A tryptophan on a strand, with phenylalanines and leucines nearby, marks this site on the aldehyde-activating protein from Halieaceae. The binder is a nanobody, numbered sequentially along its chain rather than by an antibody scheme. Every verdict on binding is a prediction drawn from a computed structure, and nothing is measured.

Target sequence: MTQGGCLCGAVRFEVRAFSSGVFKCHCSKCRKAFGGASSAAVLAAQDDFSWTRGESAIGEYRASPGFLRRFCPACGSILPQHLADFNSYWIPAGLLEGDPGLALWQHIHVDSRASWEVLDAHTPARPAGFDS

Starting nanobody: QVQLVESGGGMVQPGGSLRLSCAASGFTVNNYFMAWVRRAPGKGPEWVSTIVPGEDFKYYADSVKGRFTISRDNAKNTLYLQMNSLKPEDTALYYCARIKVDSFFPEDGIKIYWGQGTQVTVSS

Folding the sequences together gives this model.
């Protein structure tokens, strides 16, 4: 059982098991939303994820159909998001506490990566989505 | 033309086993997240299992964990669902789904293509 939460602790969750390794998305939306080179995230099946504090207080940003970002309104941390059509949670990996035993699985959208980003030599790197 | 054709359904007694097949054409199964979803009479769709592209990461709904196994055969371009210890509650129309993931967040990032389904009936 892995614990996690936002920077200030107002929102917390736990995960029984992960259904992927860590993946990094280098698309322009992920770079803007996280303010960095990529998002780094992991998946968990929806039945393996539980909120333990502050779910009702979570803020949302909606720009257009299909773009939704959840965040802690007190500290701004980007929070896990239920992907209902995928029956999973998408979880920012940096919110996980302790050592969850996760490894880097792959990069996606590397054709959109920042010019200053350096990729490791061994992780699969896809030019666009997971089927590229 | 993308096509998904499910087969292997039928009638079986409680405790029995079935293996469902989903023959795919027009795309390579190993490049996509592939899933099984079922619809029981009078109910909405219920996700059963997903397999990730290129790897043997698999995950299941709690209702089927330990009884069902998703797999693929890349040489035959076919997805399978092995169903053991079947219960009357497993009675449903079972669909194979191809899930194209460009990304998890933007508009049009996830697109689902459905098969026609194969019926599974578990009754004594």
């Amino acid at each position: 059982m892995t614990q996690g939460g936002c920077l200030c602790g107002a929102v917390r969750f736990e995960v029984r098991a992960f259904s992927s390794g860590v993946f990094k998305c280098h698309c322009s939306k992920c770079r803007k939303a996280f303010g960095g080179a990529s998002s780094a995230a992991v998946l968990a099946a929806q039945d393996d994820f539980s909120w333990t504090r502050g779910e009702s207080a979570i803020g949302e940003y909606r720009a257009s159909p299909g773009f939704l970002r959840r965040f802690c309104p007190a500290c701004g941390s980007i929070l896990p998001q239920h992907l209902a059509d995928f029956n999973s949670y998408w979880i920012p990996a940096g919110l996980l506490e302790g050592d969850p035993g996760l490894a880097l699985w792959q990069h996606i959208h590397v054709d959109s990566r920042a010019s200053w980003e350096v990729l490791d030599a061994h992780t699969p790197a896809r030019p666009a989505g997971f089927d590229s | 033309q993308v096509q998904l054709v499910e087969s292997g359904g039928g009638m079986v007694q409680p405790g029995g086993s079935l293996r469902l097949s989903c023959a795919a054409s027009g795309f390579t199964v190993n490049n996509y997240f592939m899933a099984w979803v079922r619809r029981a009479p009078g109910k909405g769709p219920e996700w059963v299992s997903t397999i990730v592209p290129g790897e043997d990461f698999k995950y299941y709904a709690d209702s089927v964990k330990g009884r069902f196994t998703i797999s693929r055969d890349n040489a035959k371009n076919t997805l399978y669902l092995q169903m053991n210890s079947l219960k009357p509650e497993d009675t449903a129309l079972y669909y194979c789904a191809r899930i194209k993931v460009d990304s998890f967040f933007p508009e049009d990032g996830i697109k689902i293509y459905w098969g026609q389904g194969t019926q599974v009936t578990v009754s004594s």

Each step makes substitutions in the baseline, the best nanobody so far.

Problem 1. Binder F33, in CDR1, rests against target F86 and F130, while F105, in CDR3, meets target R69 and W90. What do F33Y and F105I do to affinity?

Solution. They lower predicted affinity sharply. No reliable pose emerges, and either substitution could be responsible. The start remains the baseline.

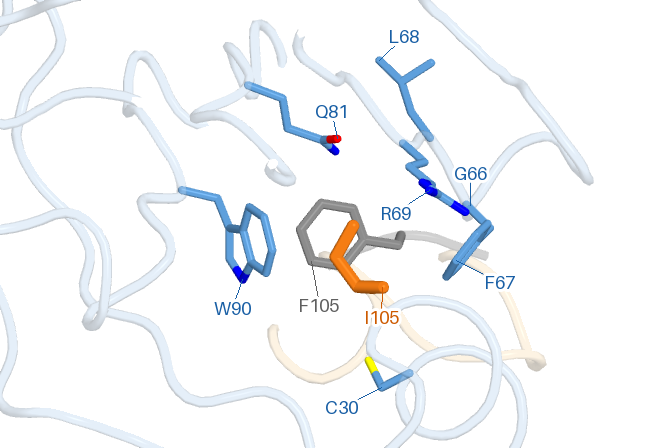
F105I is shown among target F67, R69 and W90, with the old side chain gray, the new one orange and target residues blue. Here and below, any dashes link polar atoms that lie close in one sampled model; the text follows the consensus of the predictions, so the two can differ.

Problem 2. In CDR3, binder F104 sits among target F23, L43, L83, F86, W90 and F130, and I112 grazes target D85. How would you characterise the effect of F104Y with I112F?

Solution. Very unfavourable: predicted binding suffers, and the nanobody cannot be placed with confidence. A tyrosine hydroxyl may be costly to bury in so oily a pocket, though I112F could contribute.

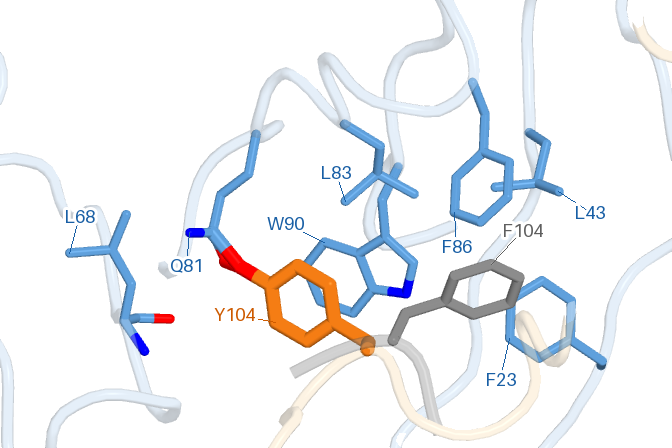
F104Y is shown with target F23, L43, L83, F86 and W90.

Problem 3. F104Y returns to that pocket with E107W, at a CDR3 position whose backbone hydrogen-bonds to that of target G66. Is a colleague right to expect poorer binding?

Solution. Yes, modelled binding is far poorer, with no dependable pose. F104Y is the natural suspect because step 2 shares it, but it is never tested alone.

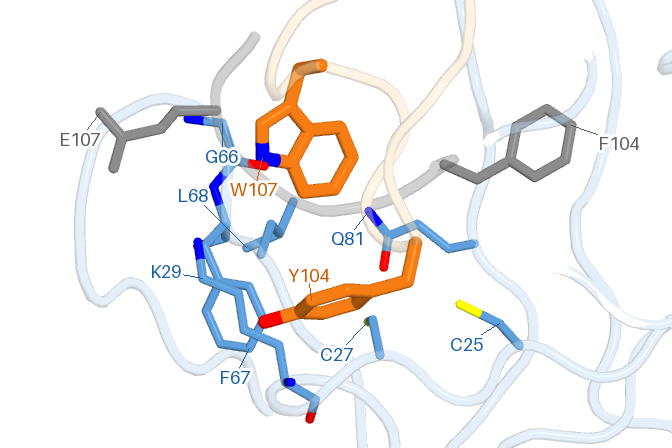
F104Y and E107W are laid onto the earlier pose near target K29, G66 and F67.

Problem 4. F33V shrinks the binder side chain against target F86 and F130, and F105Y adds a hydroxyl beside target R69 and W90. Is binding diminished?

Solution. Yes, greatly, in the prediction. The pose is uncertain. Valine may fall short of the target's rings, or the hydroxyl may fit badly.

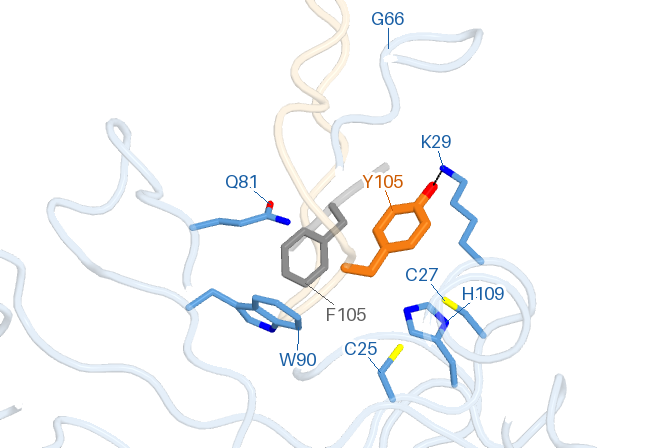
F105Y appears with target K29, Q81 and W90.

Problem 5. Binder V52, in CDR2, touches target W105, and K100, in CDR3, lies against target D131. Is binding gained or reduced with V52D and K100R?

Solution. Predicted binding is much reduced, and no convincing complex forms. Arginine preserves the positive charge, so an acid pressed against tryptophan seems the likelier cause.

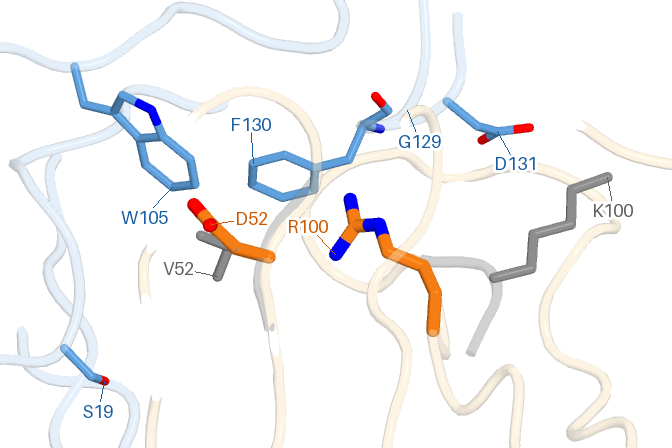
V52D and K100R are overlaid on the earlier pose with target W105, F130 and D131.

Problem 6. In CDR3, binder S103 brushes target H109, and F104 occupies the hydrophobic pocket. What do S103H and F104E do to affinity?

Solution. Computed affinity falls steeply, leaving no trustworthy pose. Burying glutamate would strip water from its charge, a plausible penalty, and histidine may add crowding.

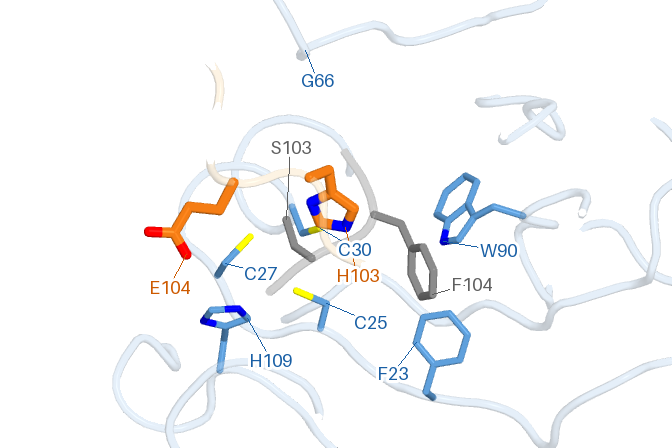
S103H and F104E are laid onto the earlier pose beside target F23, W90 and H109.

Problem 7. Binder F33 and F104 both touch target F86 and F130. How would you describe the effect of F33I with F104V?

Solution. Strongly unfavourable for predicted binding, and the pose is unresolved. Both replacements are hydrophobic, suggesting that size or ring shape also matters at one position or both.

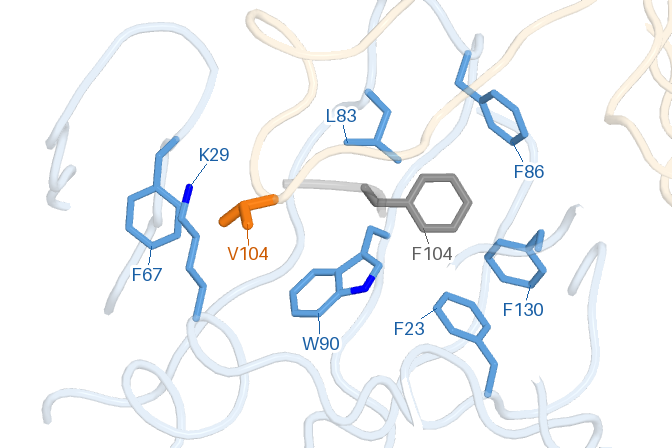
F104V is overlaid on the earlier pose among target F23, F86, W90 and F130.

Problem 8. Binder F105 contacts target R69 and W90, while its neighbour P106 only skims target K29 and G66. A colleague thinks F105L with P106E binds more poorly. Do you agree?

Solution. No, it is predicted to bind far more strongly and becomes the baseline. L105 nestles against target F67 and W90 and forms a backbone hydrogen bond with target L68. E106 touches target F67 and makes a salt bridge with target K29. A smaller side chain and release from proline's constraint may let the loop settle while the charges pair. The credit belongs to the two substitutions together.

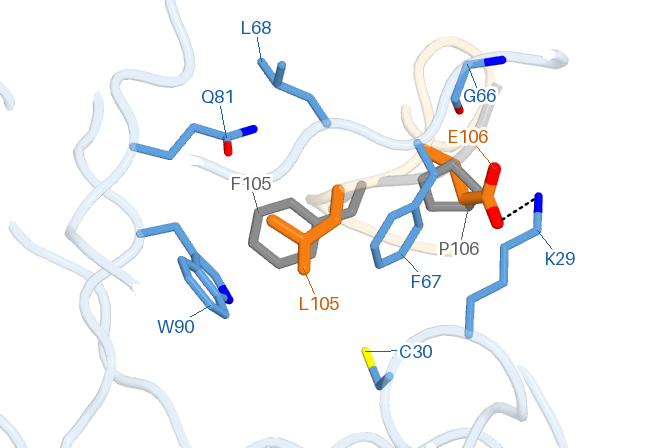
F105L and P106E are shown with target K29, F67, L68 and W90.

Problem 9. Binder V101, in CDR3, touches target F86 and F130 and hydrogen-bonds to F130, backbone to backbone. Is binding diminished by V101L?

Solution. Yes, predicted binding is greatly diminished. L101 keeps target F86 but loses F130, including the hydrogen bond, and binder F104 and I110 lose F86. The longer side chain probably pushes the loop out of position.

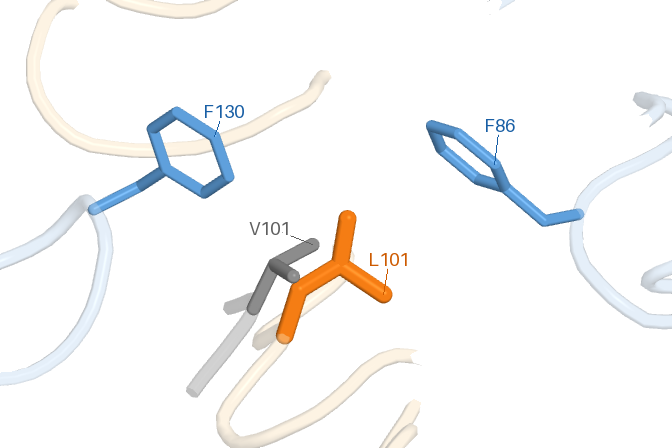
V101L is shown beside target F86 and F130.

Problem 10. F104G removes the binder's ring from the hydrophobic pocket, and I112Y enlarges a residue just within reach of target D85. Is binding gained or reduced?

Solution. Heavily reduced in the model, with no credible pose. Glycine would empty the pocket and loosen the loop, although the tyrosine's share is unknown.

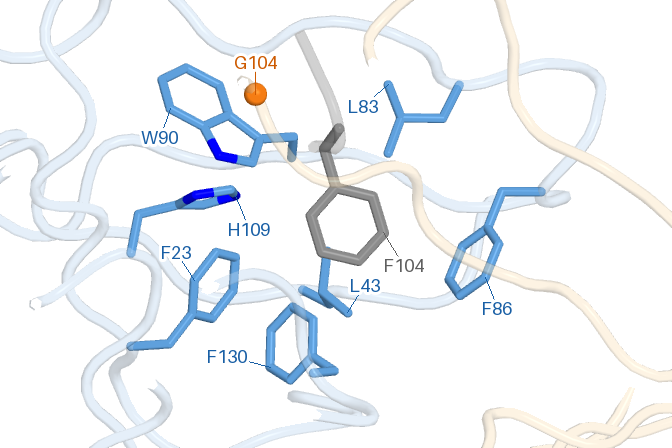
F104G is laid onto the earlier pose among target F23, L43, L83 and W90.

Problem 11. In the current baseline, binder F33 contacts target L43, F86, W105 and F130. What does F33A do to affinity?

Solution. It lowers expected affinity drastically, and the nanobody has no clear placement. This step isolates position 33: its ring probably fills space between the target's hydrophobic side chains. The losses in variants carrying tyrosine, valine or isoleucine here are consistent with a close fit for phenylalanine.

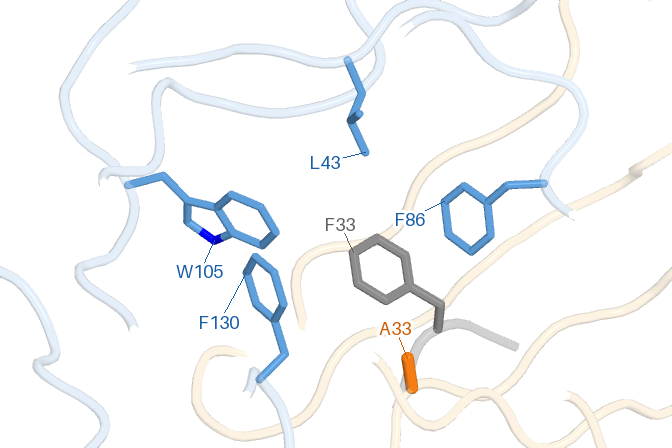
F33A appears with target L43, F86, W105 and F130.

Problem 12. Binder V101 touches target F86 and F130, and L105 touches target F67 and W90. Their backbones bond to target F130 and L68, respectively. How would you characterise V101I with L105F?

Solution. Unfavourable: modelled binding suffers. Those side-chain contacts survive and F105 adds target Q81, but both backbone bonds disappear, and binder D102 lies near the like charge of target D131. Extra bulk may hold the backbones apart.

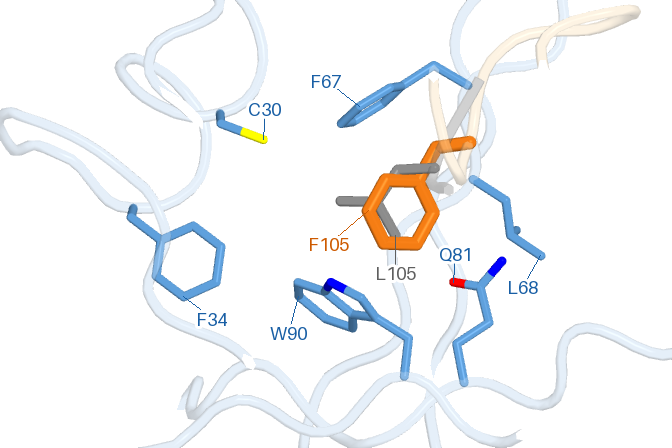
L105F is shown with target F67, L68, Q81 and W90.

Problem 13. Binder L105 lies against target F67 and W90, and E106 pairs with target K29. Does L105M with E106P bind more poorly, as a colleague suspects?

Solution. Yes, the prediction agrees. M105 reaches target C30 and F67 but loses W90 and the bond to L68, while P106 hardly meets the target. The missing salt bridge plausibly explains part of the decline.

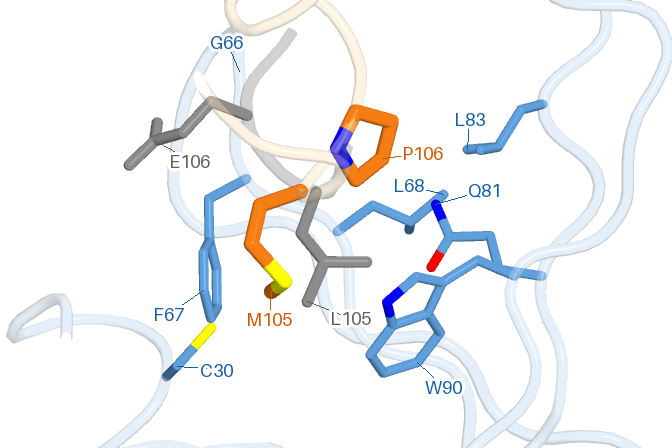
L105M and E106P are shown near target C30, F67, L68 and W90.

Problem 14. Binder E55, in CDR2, leans on target W105. Is binding diminished in the E55R variant?

Solution. No, predicted binding is enhanced, and E55R joins the baseline. R55 still touches target W105. Binder F57 gains contact with that ring, P53 with target F130, and W47 with target F86, while binder Y59 and D62 give up hydrogen bonds. Arginine's flat, positive end may suit an aromatic face better than a carboxylate does, though the contacts alone do not establish this.

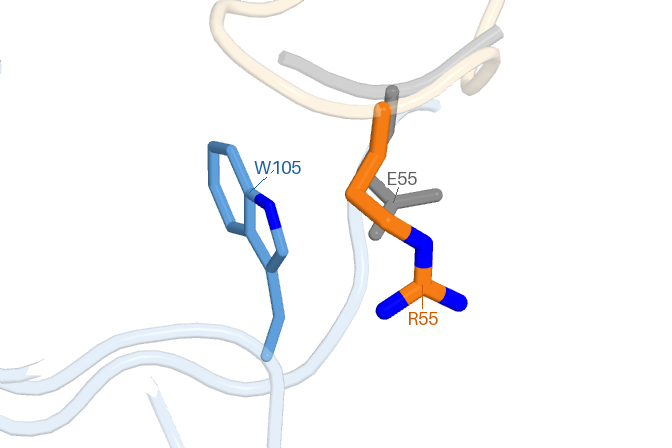
E55R is shown beside target W105.

Problem 15. Binder L105 bonds to the backbone of target L68, and E106 pairs with target K29. With R55 in place, is binding gained or reduced by restoring the starting residues through L105F and E106P?

Solution. Reduced, by prediction. F105 contacts target C30, F67, R69 and W90, yet the backbone bond and salt bridge vanish. Broader packing apparently cannot replace these polar links.

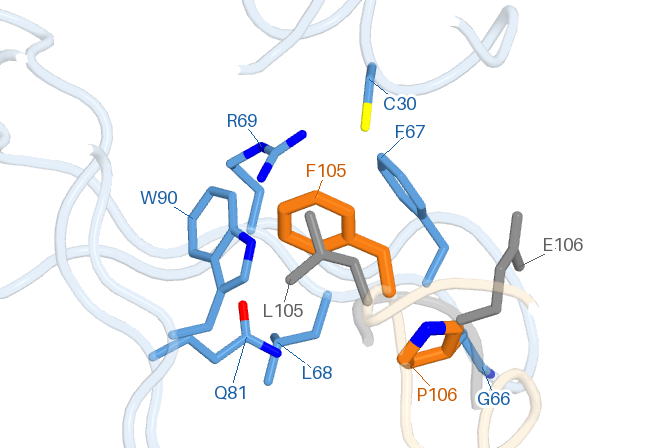
L105F and E106P appear with target C30, F67, R69 and W90.

Problem 16. Binder I112 makes only glancing contact with target D85. What does I112E do to affinity?

Solution. It lowers predicted affinity severely. The pose shifts, E112 sits near negatively charged target D131, and binder F33 loses target L43 and W105, although binder Y59 gains contacts. Charge repulsion is a likely cause, so even a marginal position can matter.

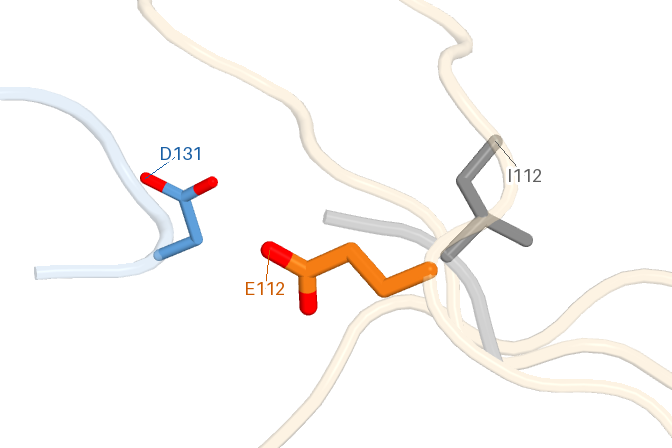
I112E is shown near target D131, with the old binder laid onto the new pose.

Problem 17. Binder E106 touches target F67 and bridges to K29, while binder E107 bonds to the backbone of target G66. How would you describe the effect of E106D with E107P?

Solution. Unfavourable: computed binding weakens. Both new residues touch target G66, but the salt bridge and backbone bond are gone. Aspartate may be too short to reach the lysine, and proline has no backbone NH to donate.

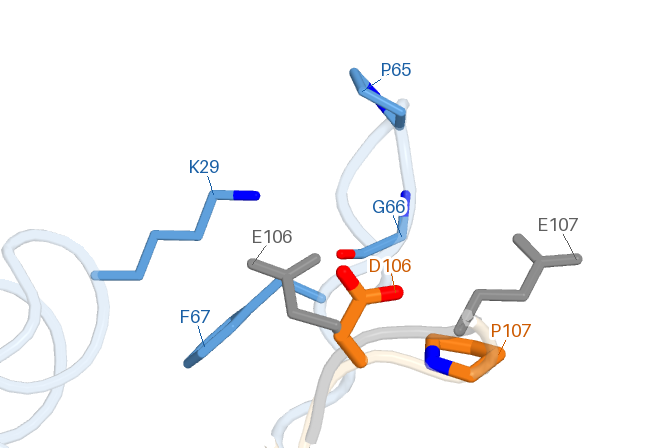
E106D and E107P are shown with target K29, P65, G66 and F67.

The best design overall is the baseline from step 14, carrying E55R, F105L and P106E. It is predicted to bind far better than the start.

Final nanobody: QVQLVESGGGMVQPGGSLRLSCAASGFTVNNYFMAWVRRAPGKGPEWVSTIVPGRDFKYYADSVKGRFTISRDNAKNTLYLQMNSLKPEDTALYYCARIKVDSFLEEDGIKIYWGQGTQVTVSS

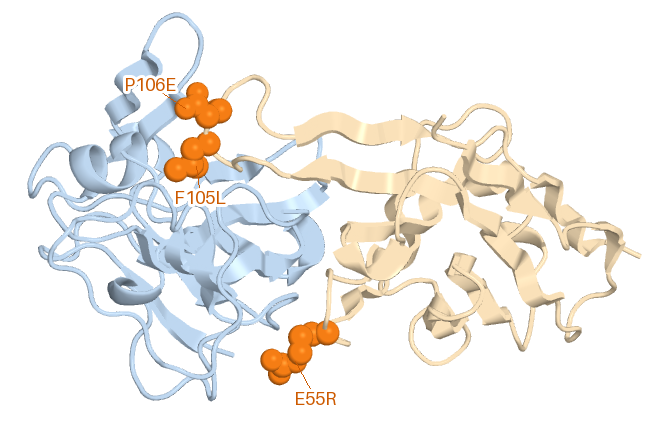
The whole final complex shows the target in pale blue and the binder in pale orange, with side chains that differ from the start as orange spheres.

For this target, the predictions favor a hydrophobic core built on binder F104, in the pocket lined by target F23, L43, L83, F86, W90 and F130, and on binder F33 alongside it. The evidence for F33 is direct, whereas F104 is only changed together with other residues.

Around that core, they favor modest side chains that let backbones meet: valine at binder 101 against target F130, and leucine at 105, bonded to target L68. They also favor glutamate at binder 106 to reach target K29, a backbone at 107 able to bond with target G66, and arginine at 55 against target W105.

The modelled losses argue against shrinking the core phenylalanines or making them polar, adding bulk at binder 101 or 105, and placing proline at 106 or 107. An acid is best avoided at binder 112, near target D131, and probably at 52, beside target W105.